Mutating a minibinder against deoxycytidylate deaminase

A tyrosine on a helix of the target, deoxycytidylate deaminase from Clupeocephala, offered a binder both an aromatic ring and hydrogen-bonding groups. The same site included nonpolar helical side chains, a pair of lysines and a neighbouring strand. All structures and outcomes here came from computation, not from experiment.

Target sequence: MASPSGSSADGSGKAQEAPQTSEKAREVLADDYYFMGIAGLAAKKSKDPMTQVGACIVNQEKKIVGVGYNGMPRDSKNLPWSRNAEKEEAERKYLYVCHAELNAIMNKNSADLKGCTMYVTLFPCNECAKLILQAGIKEVVYFSEKNDTPASTAASKKMLEDAAVPLRKFEPKEAIVIDFSKLQHHSAK

Starting minibinder, 67 residues: GSSMTLGEMLLESAFDLMSFLYPDENLRAEAEEDEDEDGNTVYTFRFYNEDDELIDELTVSEKDFRQ

The predicted pose of the binder on its target:
């Protein structure tokens, strides 16, 4: 009687694997949305009136180890946010602003960032690419790109490519099914 | 069909962001949904401590995640 042994073994193993496989597949599909979402929400904390950028650094265990958004240096007051070319040079924000990538690296809660992935809402400039490399970050995922400084953009790409650090654009799918029934109230953890 | 919605991802992301920013707080989250004048969904996430004091909040539109 060979049928009983085959049936019981197959049925038991199949039942336990199916729920676990389905949950892991959902996690894989969600990772880029999830961590770019953290970067996007961090960007909402920026006080920059023109450009809000956020960054999220994730380790190989999928834990957040750094978060940042662009802002003036810590404890500063009365520094200008203007980008107006007609203003005096000292009144332009680009001299003072700390980029989201810099702040995320500096805000790390881990001993180092070796092997981490950075999710950032805006393509990193050449100075941030240097920081990313020196931090030991192994991958950069970005949401959008402004091509108003093409030399900086080209330098970032060259540095990251030369170091074998993938620079990957996150492109969300057009048709995301939205179900708002679960958003009215979220219980505390 | 999709098993995860944008709203679900944003709520979980907002909670993890706030837990990173406030590691010593025992946070509770509430979410509110509205629409802007163009019909885009707008989410407000509010975070409270154990004493029900508002610690922080974020407002984000679904259009912030379009390219």
């Amino acid at each position: 009687m060979a049928s009983p042994s085959g049936s019981s073994a197959d049925g038991s193993g199949k039942a336990q694997e199916a729920p676990q496989t389905s949950e892991k597949a959902r996690e894989v599909l969600a990772d880029d949305y999830y961590f770019m979402g953290i970067a996007g929400l961090a960007a909402k904390k920026s006080k920059d009136p023109m450009t809000q950028v956020g960054a999220c650094i994730v380790n190989q265990e999928k834990k957040i180890v750094g978060v940042g958004y662009n802002g003036m240096p810590r404890d500063s007051k009365n520094l200008p946010w203007s980008r107006n070319a007609e203003k005096e040079e000292a009144e332009r924000k680009y001299l003072y602003v700390c980029h989201a990538e810099l702040n995320a690296i500096m805000n790390k809660n881990s001993a180092d960032l070796k092997g981490c992935t950075m999710y950032v809402t805006l393509f990193p400039c050449n100075e941030c690419a240097k920081l990313i490399l020196q931090a030991g970050i192994k991958e950069v995922v970005y949401f959008s790109e402004k091509n108003d400084t093409p030399a900086s953009t080209a330098a970032s790409k060259k540095m990251l490519e030369d170091a074998a650090v993938p620079l990957r654009k996150f492109e969300p799918k057009e048709a995301i099914v939205i179900d708002f029934s679960k958003l009215q109230h979220h219980s505390a953890k | 069909g999709s098993s995860m919605t944008l709203g679900e991802m944003l709520l979980e992301s907002a909670f993890d962001l706030m837990s990173f920013l406030y590691p010593d707080e025992n946070l509770r989250a509430e979410a509110e949904e509205d629409e802007d004048e163009d019909g885009n969904t707008v989410y407000t996430f509010r975070f409270y401590n154990e004493d029900d004091e508002l610690i922080d909040e974020l407002t984000v539109s679904e259009k912030d995640f379009r390219q």

Each step mutated the baseline, meaning the best binder up to that point.

Step 1 combined E8L, E32D and L58S. On the binder's third strand, L58 lay against target L41, K44 and K45, while helical E8 grazed target K182 and strand residue E32 had no lasting partner. The predicted consequence was greatly weakened binding, and the mutations were dropped. No reliable bound arrangement emerged. Serine was probably too small and polar to cover the target's leucine and lysine stems, though the other mutations may have contributed.

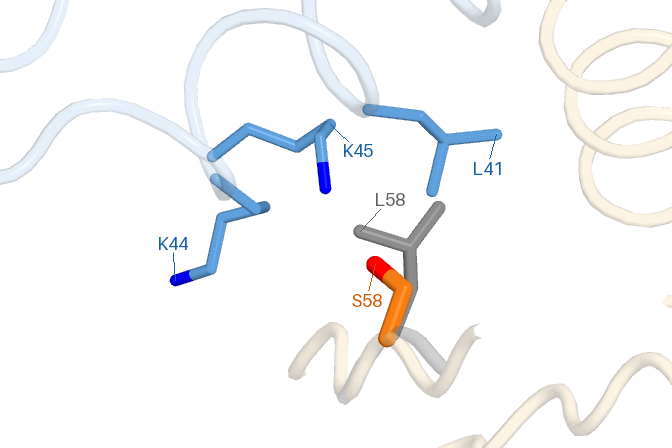
L58S overlaid on the earlier pose, with the old side chain gray, the new one orange and target L41, K44 and K45 blue. Only one of the repeated predictions is pictured each time, with dashes for its possible hydrogen bonds; only those that persist from model to model count as bonds in the text.

Step 2 made D16S and L27E. On the binder helix, D16 hydrogen-bonded to target Y34 and formed a salt bridge with K189; loop residue L27 brushed target A188. The pair tended to leave modelled binding about where it was and was not adopted. S16 kept the hydrogen bond and rested against target Y34, as binder S13 now did, while E27 found no regular partner. The salt bridge therefore seemed dispensable.

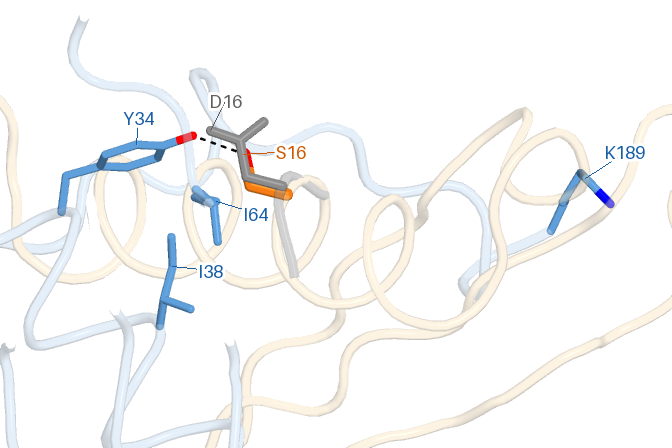
D16S with target Y34, I38, I64 and K189.

Step 3 introduced F20E and T41D. The binder's helical F20 spread across target I64, V65, G66, V67 and N109, whereas T41, on its second strand, made no persistent contact. Judged against the baseline, the variant's predicted hold was far looser, and it was discarded. It could not be placed with confidence. The likely cost was putting a charge where a ring had covered a mostly nonpolar surface.

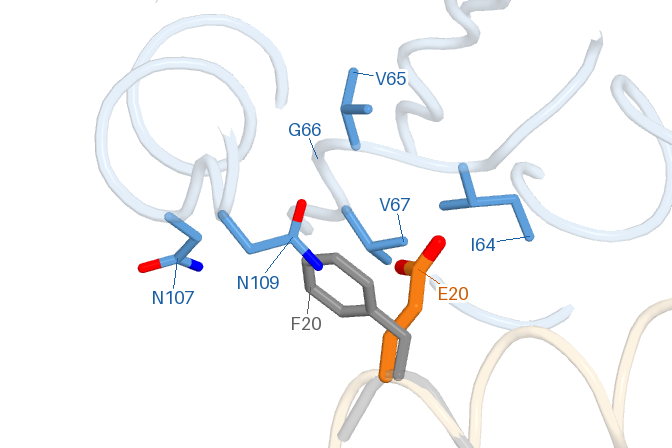
F20E overlaid on the earlier pose, with target I64, V65, G66, V67, N107 and N109.

Step 4 tried D16L and L27M, replacing the aspartate that bonded to target Y34 and K189 and the leucine near target A188. In this model, the binder appeared worse at binding, so the baseline stood. The pose moved: L16 met target I64, M27 stayed unengaged, binder L21 reached target Y69 and binder F65 left target G37. Unlike serine, leucine has no side-chain group to hydrogen-bond with target Y34, which may explain the difference from step 2.

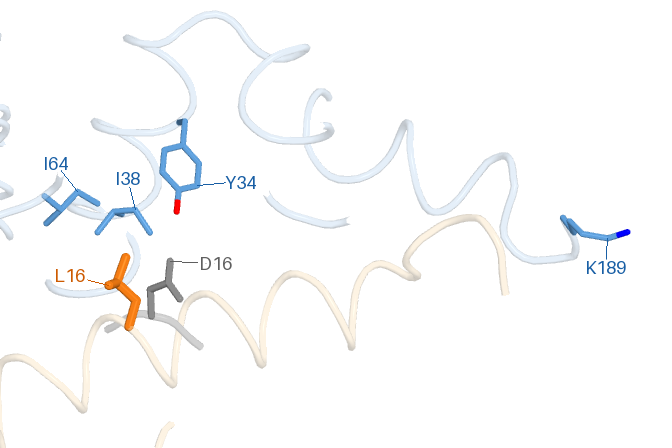
D16L with target Y34, I38, I64 and K189.

Step 5 joined L17F, E33Y and F65M. The binder's helical L17 nestled among target I38, L41, A42 and V67, strand residue E33 touched target F180, and loop residue F65 covered target G37 and G40. The computed result was much weaker binding, and none was kept. No dependable pose was found. A ring at position 17 might have fitted poorly in a space that suited leucine, but its effect was not isolated.

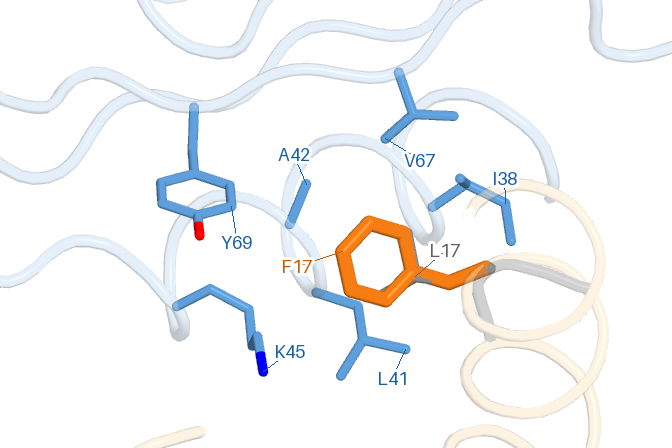
L17F with target I38, L41, A42, K45, V67 and Y69.

Step 6 placed D64G and Q67Y in the binder's tail. D64 had paired with target K44, and Q67 had hydrogen-bonded to the backbone of target F143 and F170. These mutations tended to worsen predicted binding and were set aside. In an altered pose, G64 hardly reached target K44 and binder L21 lost target K45. Y67 lay against target Y33, M36, F143, F170 and P172 and bonded to the G37 backbone. That broader coverage apparently did not repay the lost polar interactions.

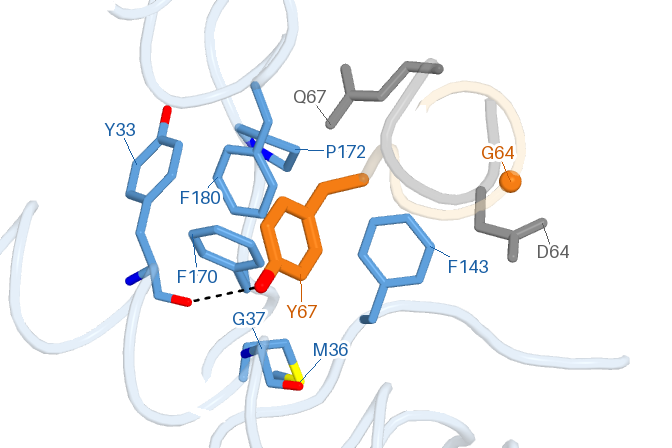
Q67Y and D64G, with the old binder overlaid on the new pose, near target Y33, M36, G37, F143, F170 and P172.

Step 7 tested D16F, E30T and F45S. Besides the bonds from D16 to target Y34 and K189, this involved two strand residues: E30 touched target H185, and F45 skimmed target L41. Relative to the baseline, the modelled grip was far looser, and the variant was rejected. With no trustworthy pose, contacts could not explain it. Losing the hydrogen bond was one possibility, and destabilising the binder's own fold by removing F45 was another.

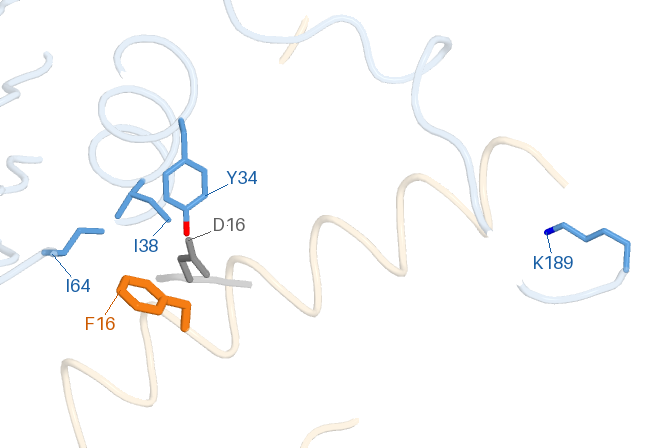
D16F with target Y34, I38, I64 and K189.

Step 8 brought in S3Y, E12Q and L58I. Loop residue S3 had no stable contact, helical E12 grazed target Y34, and L58 covered target L41, K44 and K45. In the model, the binder came out better at binding, and this became the baseline. The pose adjusted, with Y3 on target V177, binder M4 on target F180 and binder S13 against target Y34. Q12 made only glancing contacts, and I58 retained target L41 and K44. Added nonpolar contact at the binder's N-terminus plausibly helped, although no mutation could be credited alone.

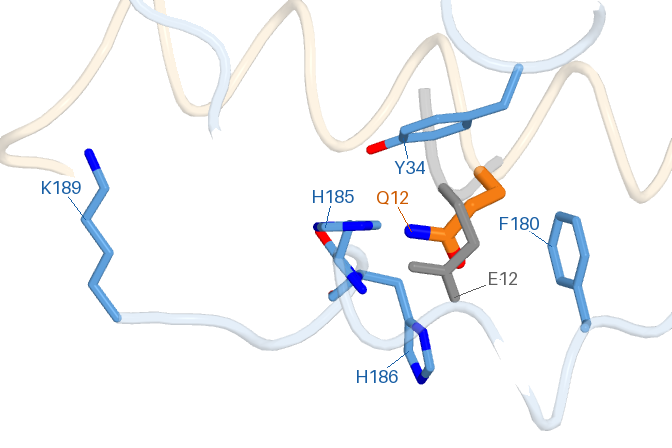
E12Q with target Y34, F180, H185, H186 and K189.

Step 9 made S13A and L21F on the binder helix. S13 had bonded to the backbone of target Y34 and touched Y34 and I38, while L21 leaned on target K45. The predicted consequence was strengthened binding, and both were carried forward. A13 sat against target Y34, and F21 reached target V67 and Y69. As the binder resettled, its M9 met target Y34, its L10 met target L41, and its Q12 gained a backbone hydrogen bond with Y34. Binder D16 lost close packing with that tyrosine but kept its hydrogen bond. A small side chain at one position and a ring at the other may together have seated the helix better.

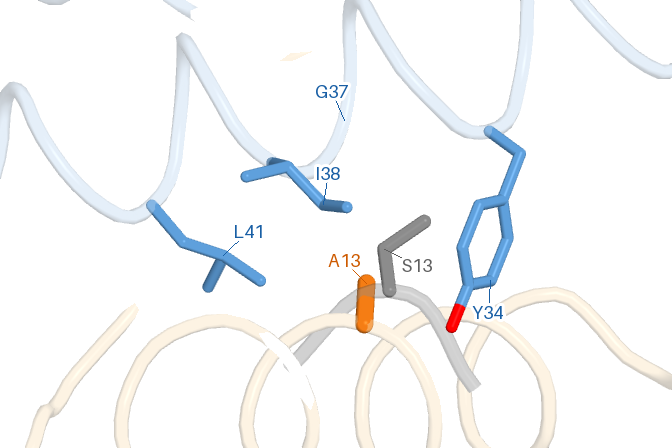
S13A with target Y34, G37, I38 and L41.

Step 10 paired Y3F with L17Y. Binder Y3 now ran along target V177, I178 and D179, and L17 still sat among target I38, L41, A42 and V67. The pair tended to worsen computed binding severely and was dropped. No credible placement resulted. Y3F removed only a hydroxyl, so a bulky, polar-tipped ring in the nonpolar hollow seemed the likelier cause.

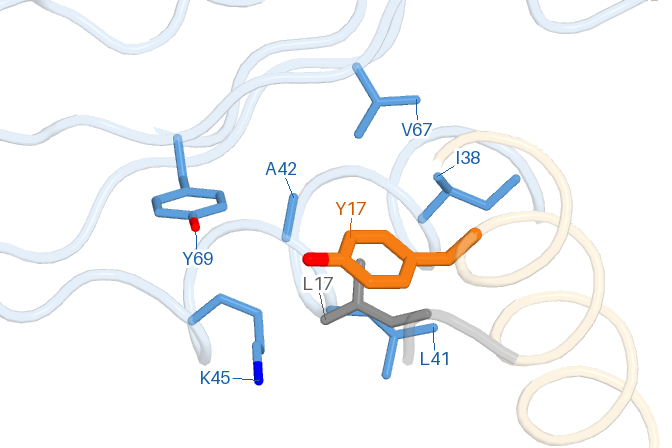
L17Y with target I38, L41, A42, K45, V67 and Y69.

Step 11 applied D56W and D64K to the strand and tail aspartates that formed salt bridges with target K45 and K44, respectively. Against the baseline, the expected hold was much looser, so both aspartates stayed. The bound geometry was unresolved. Removing both negative charges, and adding a positive one beside the lysines, probably spoiled the charge match.

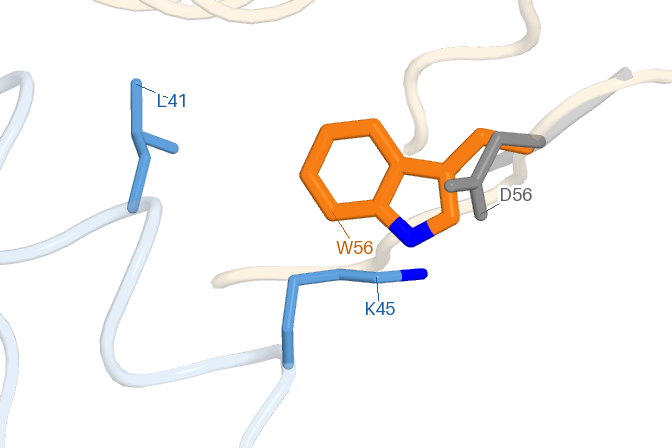
D56W overlaid on the earlier pose, with target L41 and K45.

Step 12 combined D16Q, F20L and A29Q. Binder D16 bonded to target Y34 and touched H185, F20 spanned target I64 through V67 plus N107 and N109, and strand residue A29 had no regular partner. The model left this binder looking far worse at binding, and the baseline remained. Q16 kept the hydrogen bond and Q29 stayed unengaged, but L20 reached only target I64 and V67, and binder Q12 lost its bond with target Y34. Reduced coverage of the target strand was the most plausible reason.

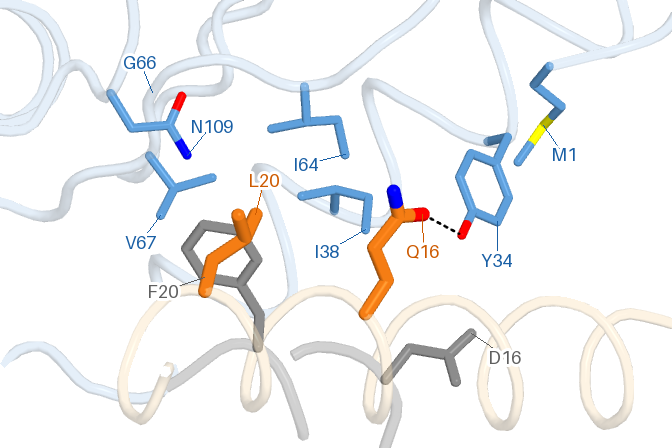
F20L and D16Q with target Y34, I38, I64, G66, V67 and N109.

Step 13 tried Y3M, M4L and L17F. Binder Y3 and M4 had lined target V177 through F180, and L17 occupied its hollow. The outcome was a large predicted loss of binding, and nothing was retained. M3 held only target V177, while L4 kept target F180. In a displaced pose, F17 touched target A42, K45 and V67 but no longer I38 or L41, and binder F21 lost target Y69. This again suggested that a ring fitted badly at position 17, though the reduced contact at position 3 may also have mattered.

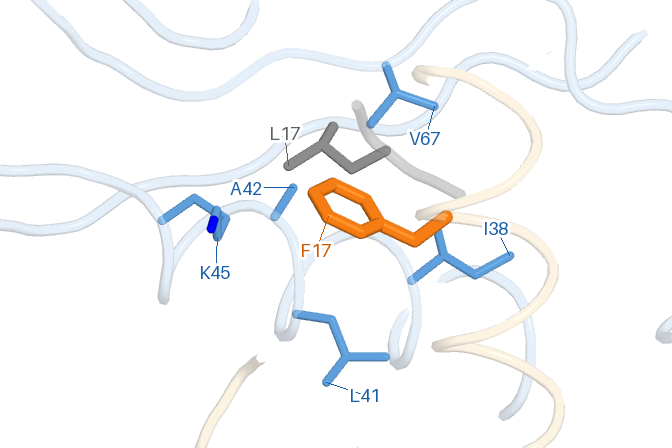
L17F with target I38, L41, A42, K45 and V67.

Step 14 introduced Q12E and A29L. Binder Q12 rested on target Y34 and shared a backbone hydrogen bond with it, whereas A29 had no consistent contact. These mutations tended to leave predicted binding essentially alone, and the baseline was unchanged. E12 reproduced both interactions, and L29 gained none. A backbone bond need not depend on side-chain charge, which probably explained the tolerance.

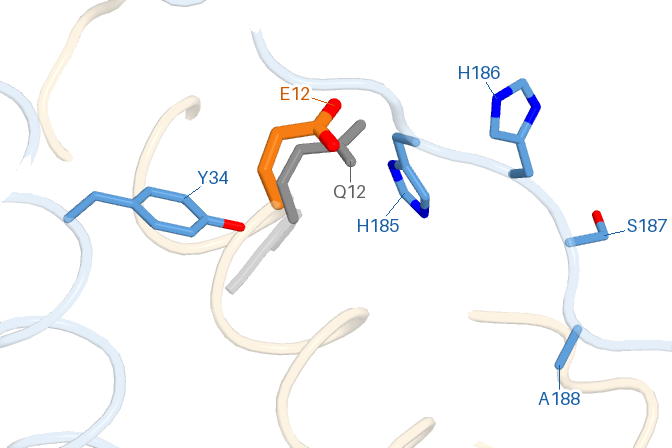
Q12E with target Y34, H185, H186, S187 and A188.

Step 15 made F20A, F65E and R66N. Binder F20 covered the target strand, F65 lay over target G37 and G40, and the adjacent R66 just reached target F143. Compared with the baseline, the computed hold was far looser, and the variant was discarded. A20 kept only target I64 and V67, while E65 and N66 made no lasting contact. The binder shifted, picking up contacts with target G68, N109 and K45 but losing some with Y34 and L41. Both rings had covered glycines, where backbone is exposed, and neither replacement seemed able to fill that role.

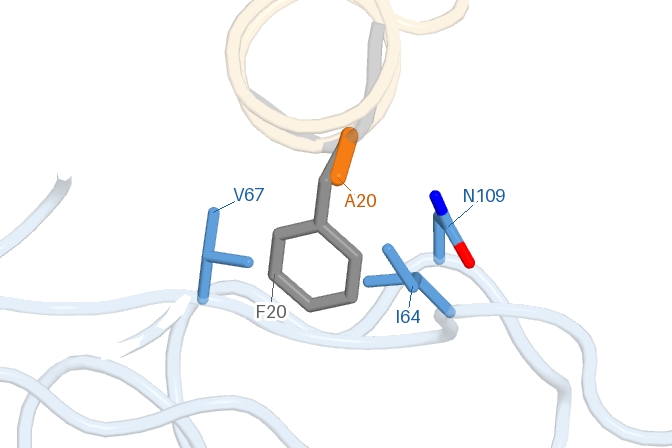
F20A, with the old binder overlaid on the new pose, near target I64, V67 and N109.

Step 16 put Q12I, A13Y and F20L on the binder helix. Q12 and A13 had both met target Y34, and F20 had spanned the target strand. In this model, the binder appeared much worse at binding, and the mutations were not kept. I12 disengaged, Y13 spread over target Y34, G37, I38 and L41, and L20 again reached only target I64 and V67. Binder M9, L10 and L17 lost target Y34, L41 and I38, respectively, while binder E57 and I58 gained target K45. The tyrosine may have wedged the helix out of position, compounding the loss of the ring at 20.

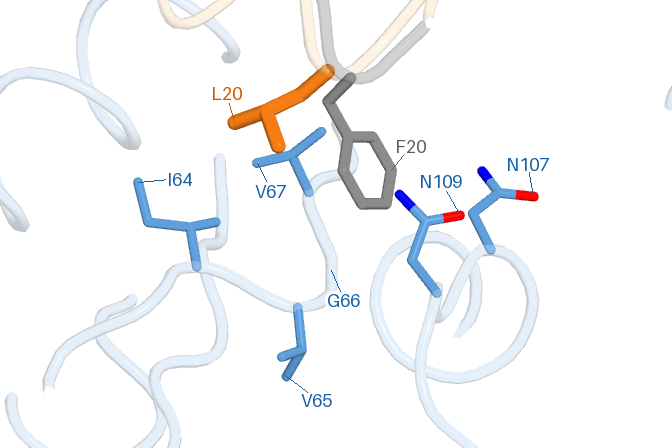
F20L with target I64, V65, G66, V67, N107 and N109.

The best design was the baseline from step 9, carrying S3Y, E12Q, S13A, L21F and L58I. It was predicted to bind far better than the start, with a confidently modelled interface.

Final sequence: GSYMTLGEMLLQAAFDLMSFFYPDENLRAEAEEDEDEDGNTVYTFRFYNEDDELIDEITVSEKDFRQ

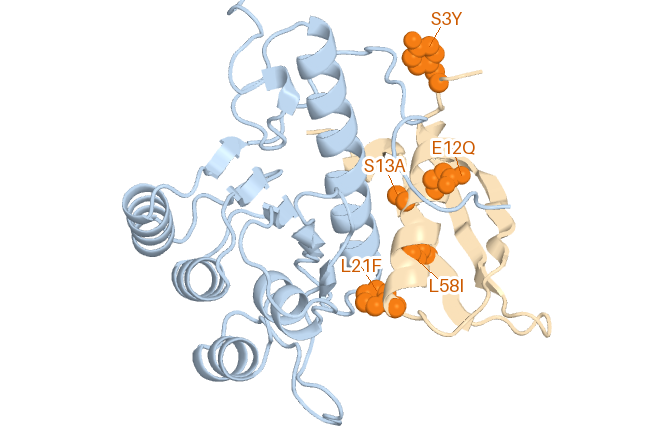
The final complex, with the target pale blue, the binder pale orange and side chains that differ from the start as orange spheres.

Overall, the predictions favored a binder helix with a closely fitted nonpolar face: leucine at 17 among target I38, L41, A42 and V67, phenylalanine at 20 across target I64 through V67, and phenylalanine at 21 toward target Y69. Around target Y34, they favored a small residue at binder position 13 and a short hydrogen-bonding one, aspartate or serine, at 16, while 12 accepted glutamine or glutamate.

Beyond the helix, the preferred design had Y3 and M4 along target V177 through F180, aliphatic residues at 58 and 60 over target L41, and aspartates at 56 and 64 facing target K45 and K44. Its F65 covered the target's helical glycines, and its Q67 bonded to target backbone. The predictions argued against rings at binder positions 13 and 17, smaller or charged residues at 20, nonpolar residues at 16, serine at 58 and loss of the acids facing that lysine pair. Because every step changed several residues, each of these single-position preferences remained an inference.